Fitting a helical minibinder to an HPt domain

A shallow helical surface that mixes greasy and charged groups poses a double problem: a binder must cover the nonpolar part closely without stranding the charges around it. The target here, an HPt domain-containing protein from Rhodobacterales, offered such a surface, and the binder was a 66-residue minibinder. All structures and outcomes below were computed, so each verdict reflects a prediction about the interface and not a laboratory measurement.

Target sequence: MGQIYQICAGQAVAVGVDYEVIRNLKTAVGEAQYEEIAEAAAFNLADRLGRLERALREGDLTMTYRHALNICGVASQIGLVDVAKVASDVMTCTREGNMEGLSAVIGRLNRVAEASLFSVFELEA

Starting binder: SARIRRQLAPLRRDFLEDNPEGSEDYARFLVNFAAHLTPDLRRAKERNADKSPRERLEALLEVAEA

Predicted starting complex, target first:
């Protein structure tokens, strides 16, 4: 679970992805099945992030919490530990009723999700 | 492909139709995610580089529906 380096702009950069989780998953199910699981998780994250913003806009803190919880679980399953951490911060802000902090943390969640998917799926910026 | 289109359709409805003032951070995330899925979507992202993240997302989703 320690810090993992990834190459960004030709330099190794510390990011919150647990590549041991990824390696263990690949070992358990094989590369082809892993790719299907990771793609399904990526689509699930994309859907849940959108639903999270909708729930916040509608003032539905119960659903805001539930979507953040789901994001945390899905991200953890595929080793996206920084996504999971920020999703947990959303859950905390929601429980505390910290609406100003909640908007900021959800913005950060979207940015961390982008960076994490860029790292794992080698997306172009 | 038909699989990509089926998976992107809910995102269009939930974001564009139900969230007209949706965050720029989320739109940027979706643009980059969608552009990874096919060369056509990647080219649409590049064609629309001068537009806002939301406008780019709209353009990519139109390509995905075609």
């Amino acid at each position: 679970m320690g810090q993992i380096y990834q190459i960004c702009a030709g330099q190794a950069v510390a990011v919150g992805v647990d590549y041991e989780v990824i390696r263990n998953l690949k070992t358990a199910v094989g590369e082809a099945q892993y790719e299907e699981i990771a793609e399904a998780a990526a689509f699930n994250l994309a859907d849940r992030l959108g639903r999270l913003e909708r729930a916040l806009r509608e003032g539905d803190l119960t659903m805001t919490y539930r979507h953040a919880l789901n994001i945390c679980g899905v991200a953890s399953q595929i080793g996206l530990v920084d996504v999971a951490k920020v999703a947990s911060d959303v859950m905390t802000c929601t429980r505390e009723g910290n609406m100003e902090g909640l908007s900021a943390v959800i913005g950060r969640l979207n940015r961390v999700a982008e960076a994490s998917l860029f790292s794992v799926f080698e997306l172009e910026a | 492909s038909a699989r990509i289109r089926r998976q992107l359709a809910p995102l269009r409805r939930d974001f564009l139709e139900d969230n007209p003032e949706g965050s720029e951070d989320y739109a940027r995330f979706l643009v980059n995610f969608a552009a990874h899925l096919t060369p056509d979507l990647r080219r649409a992202k590049e064609r629309n580089a001068d537009k806002s993240p939301r406008e780019r997302l709209e353009a990519l989703l139109e390509v995905a529906e075609a």

In the starting model, Y26, F29 and F33 on the binder's second helix lay across target A42, F43, A46, L49, G50 and L117. Its first helix and the following loop met target F43 and charged neighbors including E39, R54 and R57. Each variant was compared with the parent sequence, meaning the best design up to that point. All changes refer to the binder.

The first variant combined N19E, at a loop residue hydrogen-bonded to target R57, with D25E, at a second-helix residue that touched target N110 and formed a salt bridge with R111. It ranked worse, and no reliable binding arrangement emerged. Both glutamates could in principle pair with arginine, so their extra length may have suited one of these positions poorly.

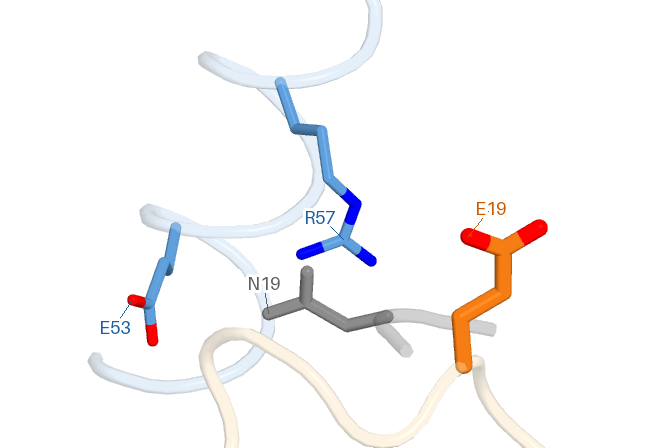
N19E near target E53 and R57, with the old side chain gray, the new one orange and target residues blue. Throughout, dashed lines are the polar contacts of just the one model drawn; some don't hold up in repeat predictions, and the text doesn't count them.

S23F replaced a loop serine hydrogen-bonded to target E53, while F29Y altered a ring resting on target A46, L49, A113, E114 and L117. The pair was predicted to be severely damaging, and the binder could not be placed with confidence. A hydroxyl may be costly in that largely nonpolar hollow, although the bulky loop residue could also have been responsible.

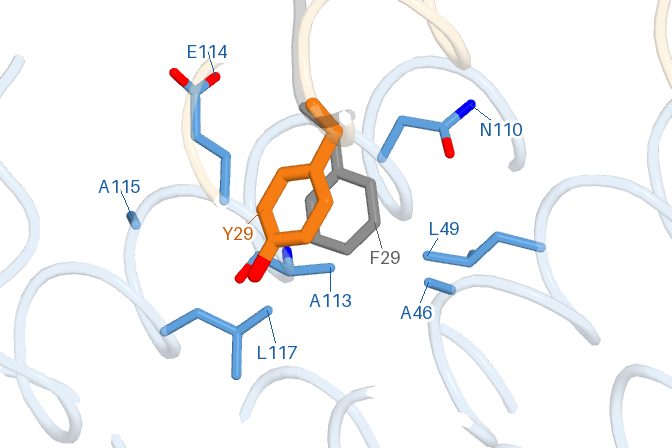
F29Y laid onto the earlier pose, with target A46, L49, A113, E114 and L117.

N19G removed the side chain that bonded to target R57, and K45Q changed a third-helix residue that only grazed target A125. The variant was predicted to impair binding, leaving its position uncertain. Glycine may have made the loop too flexible, but its effect was not separated from that of K45Q.

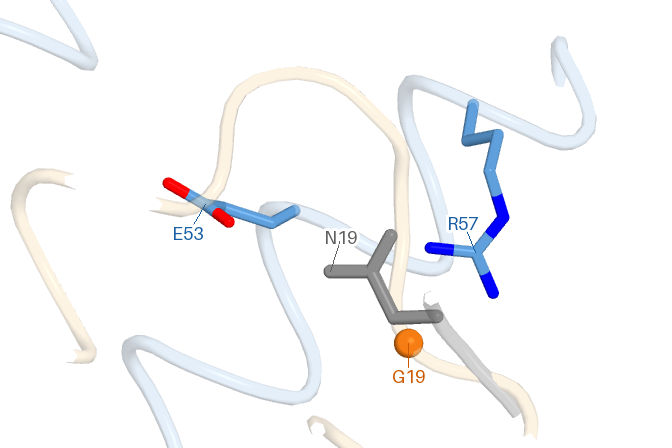
N19G laid onto the earlier pose, near target E53 and R57.

S23W, R28K, F29M and F33Y came together. S23 had bonded to target E53, R28 had brushed E114, F29 had filled the hollow by target L49 and L117, and F33 had covered target A42, F43 and A46. This variant ranked far worse and gave no dependable model. Like the S23F variant, it put bulk in the loop while disturbing F29, so either remained a suspect.

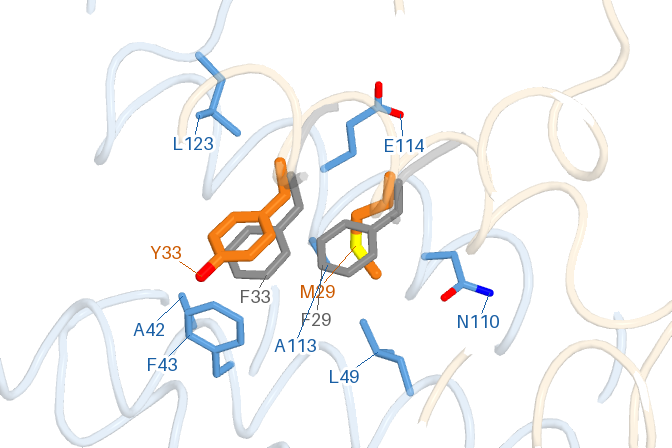
F29M and F33Y laid onto the earlier pose, with target A42, F43, L49 and A113.

R3K shortened the first-helix residue that formed a salt bridge with target E39, and K45I replaced the lysine near target A125. The result ranked worse, with no trustworthy placement. Lysine keeps the charge but lacks arginine's reach and forked hydrogen bonding, which may have mattered; so may an isoleucine at a formerly polar position.

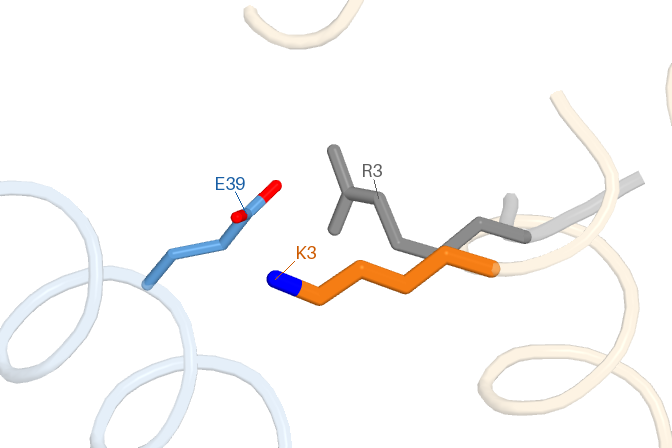
R3K beside target E39.

Q7R changed a first-helix glutamine lying against target F43, and N19D put a charge on the loop's partner for target R57. Together they were predicted to be advantageous, and the variant became the parent sequence. R7 formed a salt bridge with target E39 and touched A40 and F43, while D19 paired with target R57 and touched R54. Binder I4 reached target F43 and N32 reached F118, although L11 left target A46 and D47, and D18 lost its bridge to R54. Matching charges at opposite ends of the site plausibly helped, with aspartate, unlike glutamate, keeping asparagine's length.

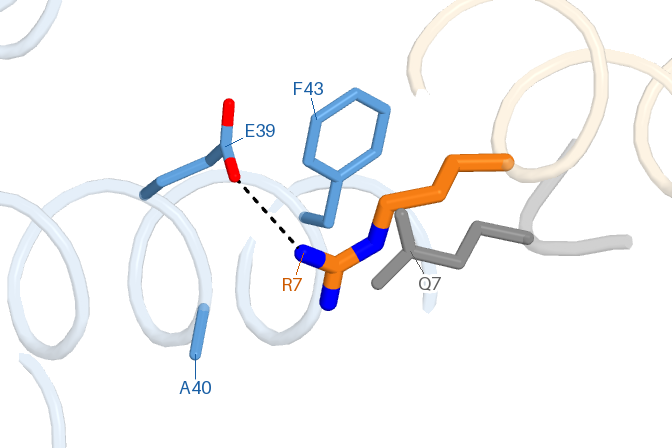
Q7R with target E39, A40 and F43.

I4T and F33K each replaced a residue touching target F43, with F33 also covering A42 and A46. The modelled damage was large, and no convincing complex formed. Both changes put polar groups against a nonpolar patch, and burying lysine's charge would be expected to be especially expensive.

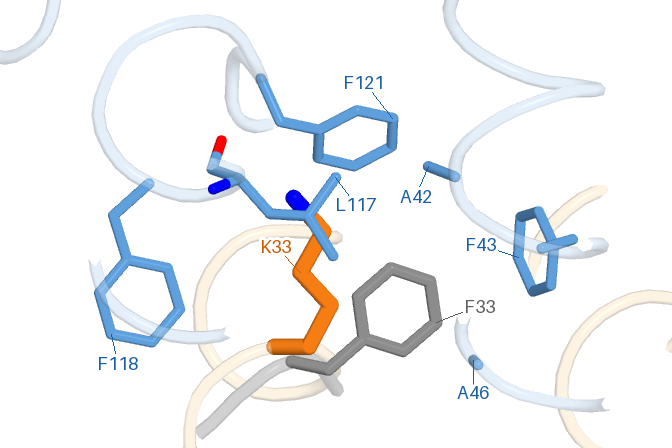
F33K laid onto the earlier pose, with target A42, F43, A46 and L117.

R12I and E17D altered first-helix residues that had no consistent contact with the target. They were predicted to improve binding and were carried forward. Neither new residue engaged the target, but binder L11 now lay against target F43 and D47, D19 settled against target R57, and binder D14 no longer sat near the like charge of target D47. A small repositioning of the helix could account for this, though the contacts did not show how it arose.

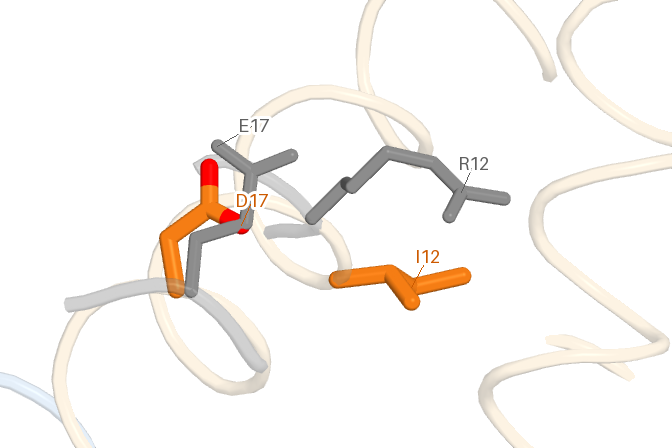
R12I and E17D, with the old binder laid onto the new pose and no target residue close enough to draw.

R7K, D18N, D25E and F33Y were all conservative in chemistry. R7 had bridged to target E39, D18 had skimmed target R54 and R57, D25 had paired with target R111, and F33 had covered target A42, F43, A46 and L117. The set was predicted to be tolerated, ranking about level, and the parent sequence stayed. K7 lost the E39 bridge, E25 kept its pairing, and Y33 hydrogen-bonded to the backbone of target F43, touching F121 in place of L117. Binder D14 and D19 gained bridges to target R54, while L8 and L37 left target F43. Gains and losses may have cancelled, and position 33 evidently had room for a hydroxyl.

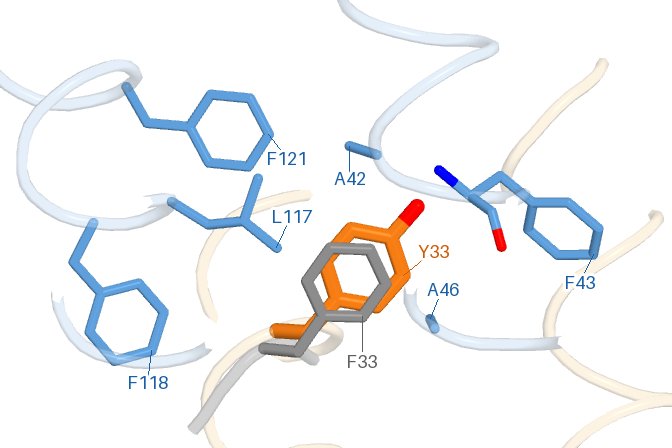
F33Y with target A42, F43, A46, L117 and F121.

R7Q restored the original glutamine in place of the arginine paired with target E39. It came with S23G, at the serine bonded to target E53; D25N, at the partner of target R111; and R43E, at a third-helix position with no steady contact. This variant ranked better and became the parent sequence. Q7 hydrogen-bonded to target E39 and stayed on F43, whereas G23 and E43 made no lasting contact and N25 only brushed target G107 and N110. Binder D18 took over the bridge to target R57 from D19, and P20 moved against that arginine. Glycine may have let the loop resettle, but no single change could be credited. The polar contacts given up were apparently dispensable here.

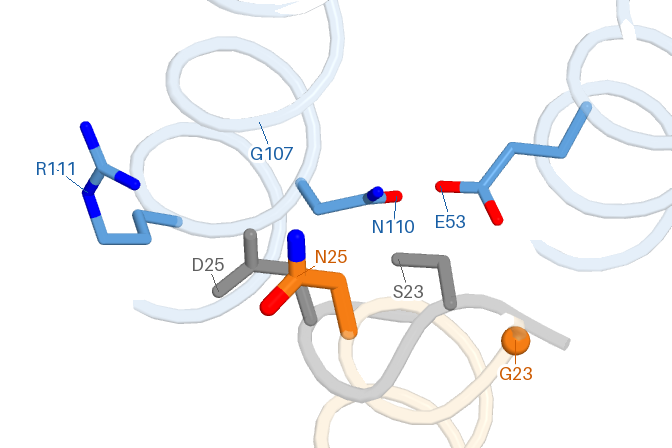
D25N and S23G near target E53, G107, N110 and R111.

S1I changed the free amino terminus, D18P the partner of target R57, and F33R the ring over target F43. Alongside them, Y26N replaced a tyrosine that lay on target L49 and G50 and bonded to the backbone of A46. The combination was predicted to impair binding severely, and its placement was unresolved. Losing aromatic cover while introducing a charge over the nonpolar patch was a likely cause, and proline may also have strained the first helix.

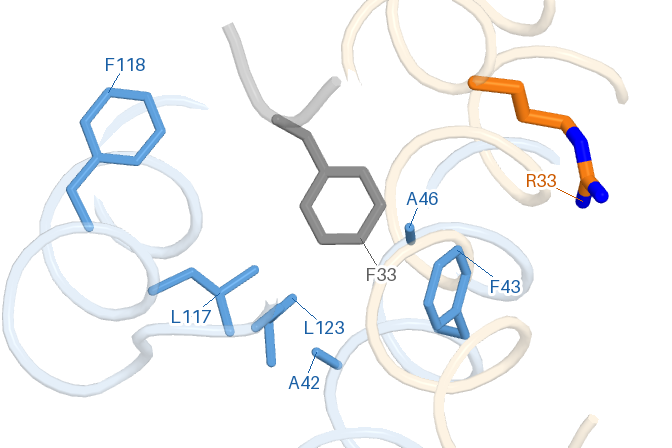
F33R laid onto the earlier pose, with target A42, F43, A46 and L117.

D18L removed the charge facing target R57. In the same variant, F29G, F33V and L37A shrank residues that together covered target A42, F43, A46, L49 and L117. It ranked far worse, without a credible bound arrangement. The smaller residues probably left too much of the surface uncovered, suggesting that size mattered as well as nonpolar character.

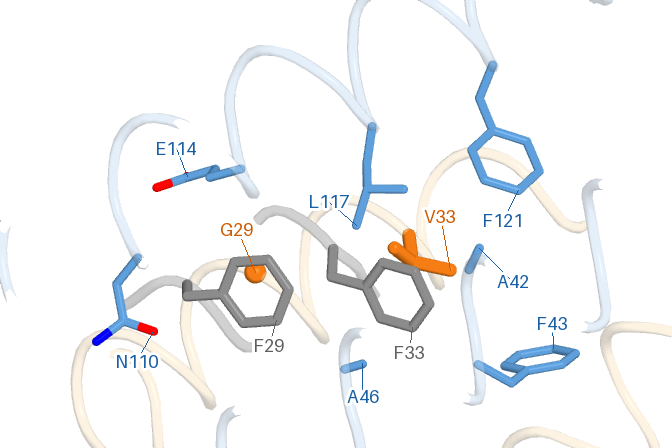
F33V and F29G with target A42, F43, A46, E114 and L117.

H36R replaced a second-helix histidine resting on target F118, and L60Q a fourth-helix leucine with no regular target contact. These changes were predicted to be strongly damaging, and the model offered no firm placement. Arginine may have fitted poorly against the ring, or glutamine may have weakened the binder's own core.

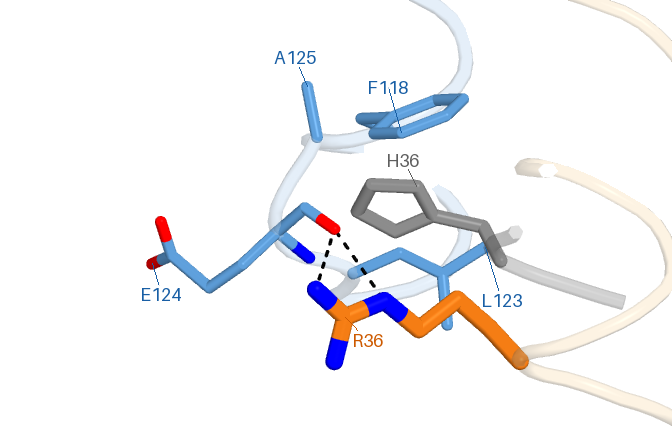
H36R near target F118, L123 and E124.

I4F enlarged a residue that grazed target E39 and F43, and L37I reshaped one that lay on F43. The variant ranked far worse. F4 touched target E39 and I37 stayed on F43, but binder Q7 lost its hydrogen bond to E39 and L11 left F43. The larger ring may have displaced the first helix, although isoleucine's branching could also have upset the fit.

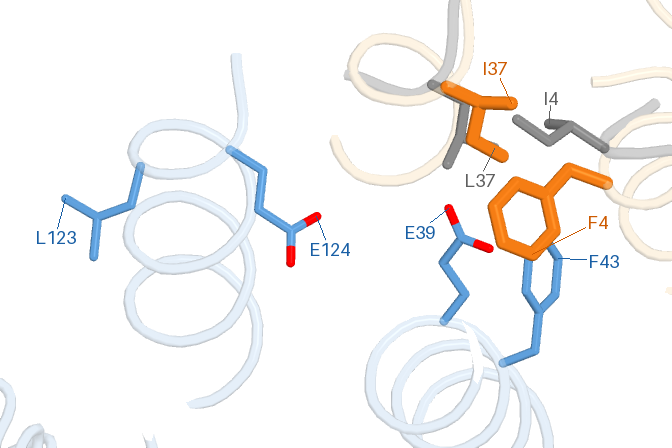
L37I and I4F with target E39, F43 and L123.

S1A, at the uninvolved terminus, accompanied R3M, Y26E and F33Y. R3 had paired with target E39, Y26 had covered target L49 and G50, and F33 had lain over target F43. A large loss of binding was predicted, with no settled arrangement. Since F33Y had been tolerated in another combination, the lost salt bridge and the exchange of Y26 for a carboxylate were likelier causes.

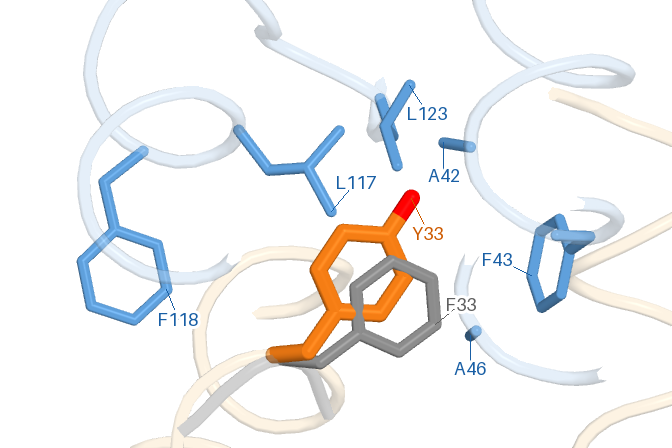
F33Y laid onto the earlier pose, with target A42, F43, A46 and L117.

I4L changed the residue at the edge of target E39 and F43, while L11D replaced a leucine touching target F43 and D47. This pair ranked far worse and could not be reliably positioned. Aspartate would both remove nonpolar contact and face the negative charge of target D47, making it the more probable source of the loss.

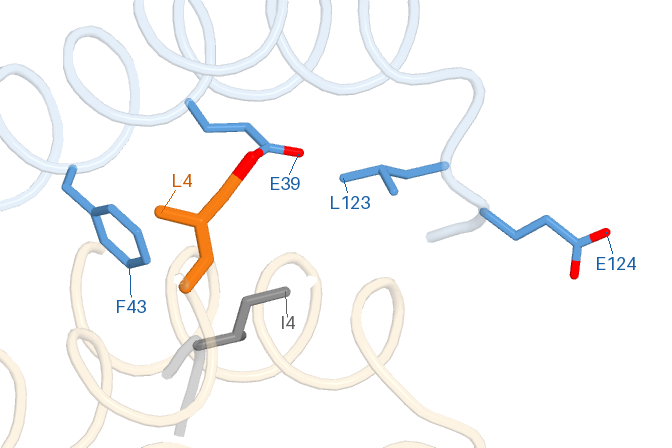
I4L near target E39 and F43.

Q7I replaced the glutamine bonded to target E39, and H36W enlarged the ring on target F118. The predicted effect was very damaging. I7 kept contact with target F43 but could not hydrogen-bond, and W36 touched target L117 as well as F118. Binder L8 replaced L11 on target F43, D19 took back the bridge to target R57 from D18, and P20 moved away. The added nonpolar bulk may have shifted the binder out of its better fit.

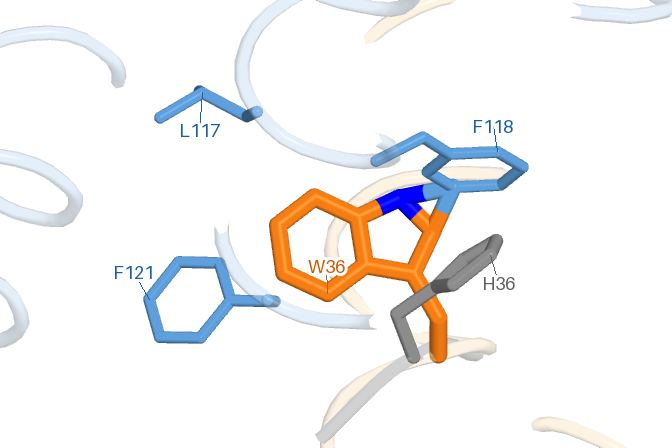
H36W with target L117, F118 and F121.

The best design overall was the parent sequence established by R7Q, S23G, D25N and R43E. It differed from the start by R12I, E17D, N19D, S23G, D25N and R43E, ranked far better, and had a confidently predicted interface.

Final binder: SARIRRQLAPLIRDFLDDDPEGGENYARFLVNFAAHLTPDLREAKERNADKSPRERLEALLEVAEA

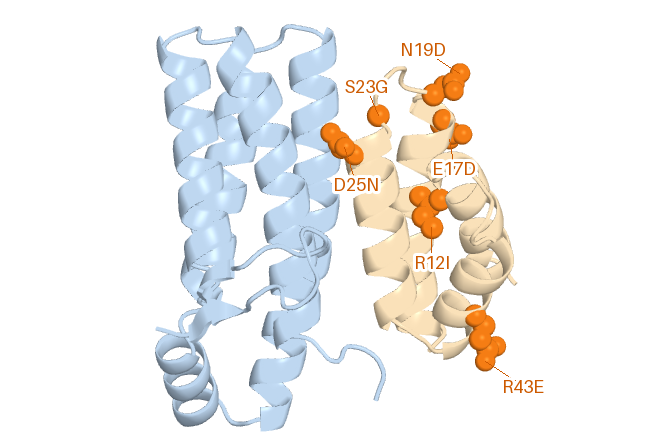
The final complex, with the target pale blue, the binder pale orange and side chains that differ from the start as orange spheres.

The predictions favored an aromatic strip on the binder's second helix: Y26 over target L49 and G50, bonded to the backbone of A46; F29 between target A46, L49 and L117; and F33, or possibly tyrosine, over target A42 and F43. They also favored leucines at binder 11 and 37 against target F43, with N32 bonded to target E114 and H36 on F118. At the rim, the preferred arrangement placed R3 and a polar residue at 7 toward target E39, and an aspartate at 18 or 19 toward target R57, with a small residue at loop position 23. Variants fared badly when they charged or shrank the central side chains, put an acid opposite target D47, or added bulk at binder 4, 23 or 36. Because changes always came in groups, these preferences remain inferences about individual positions.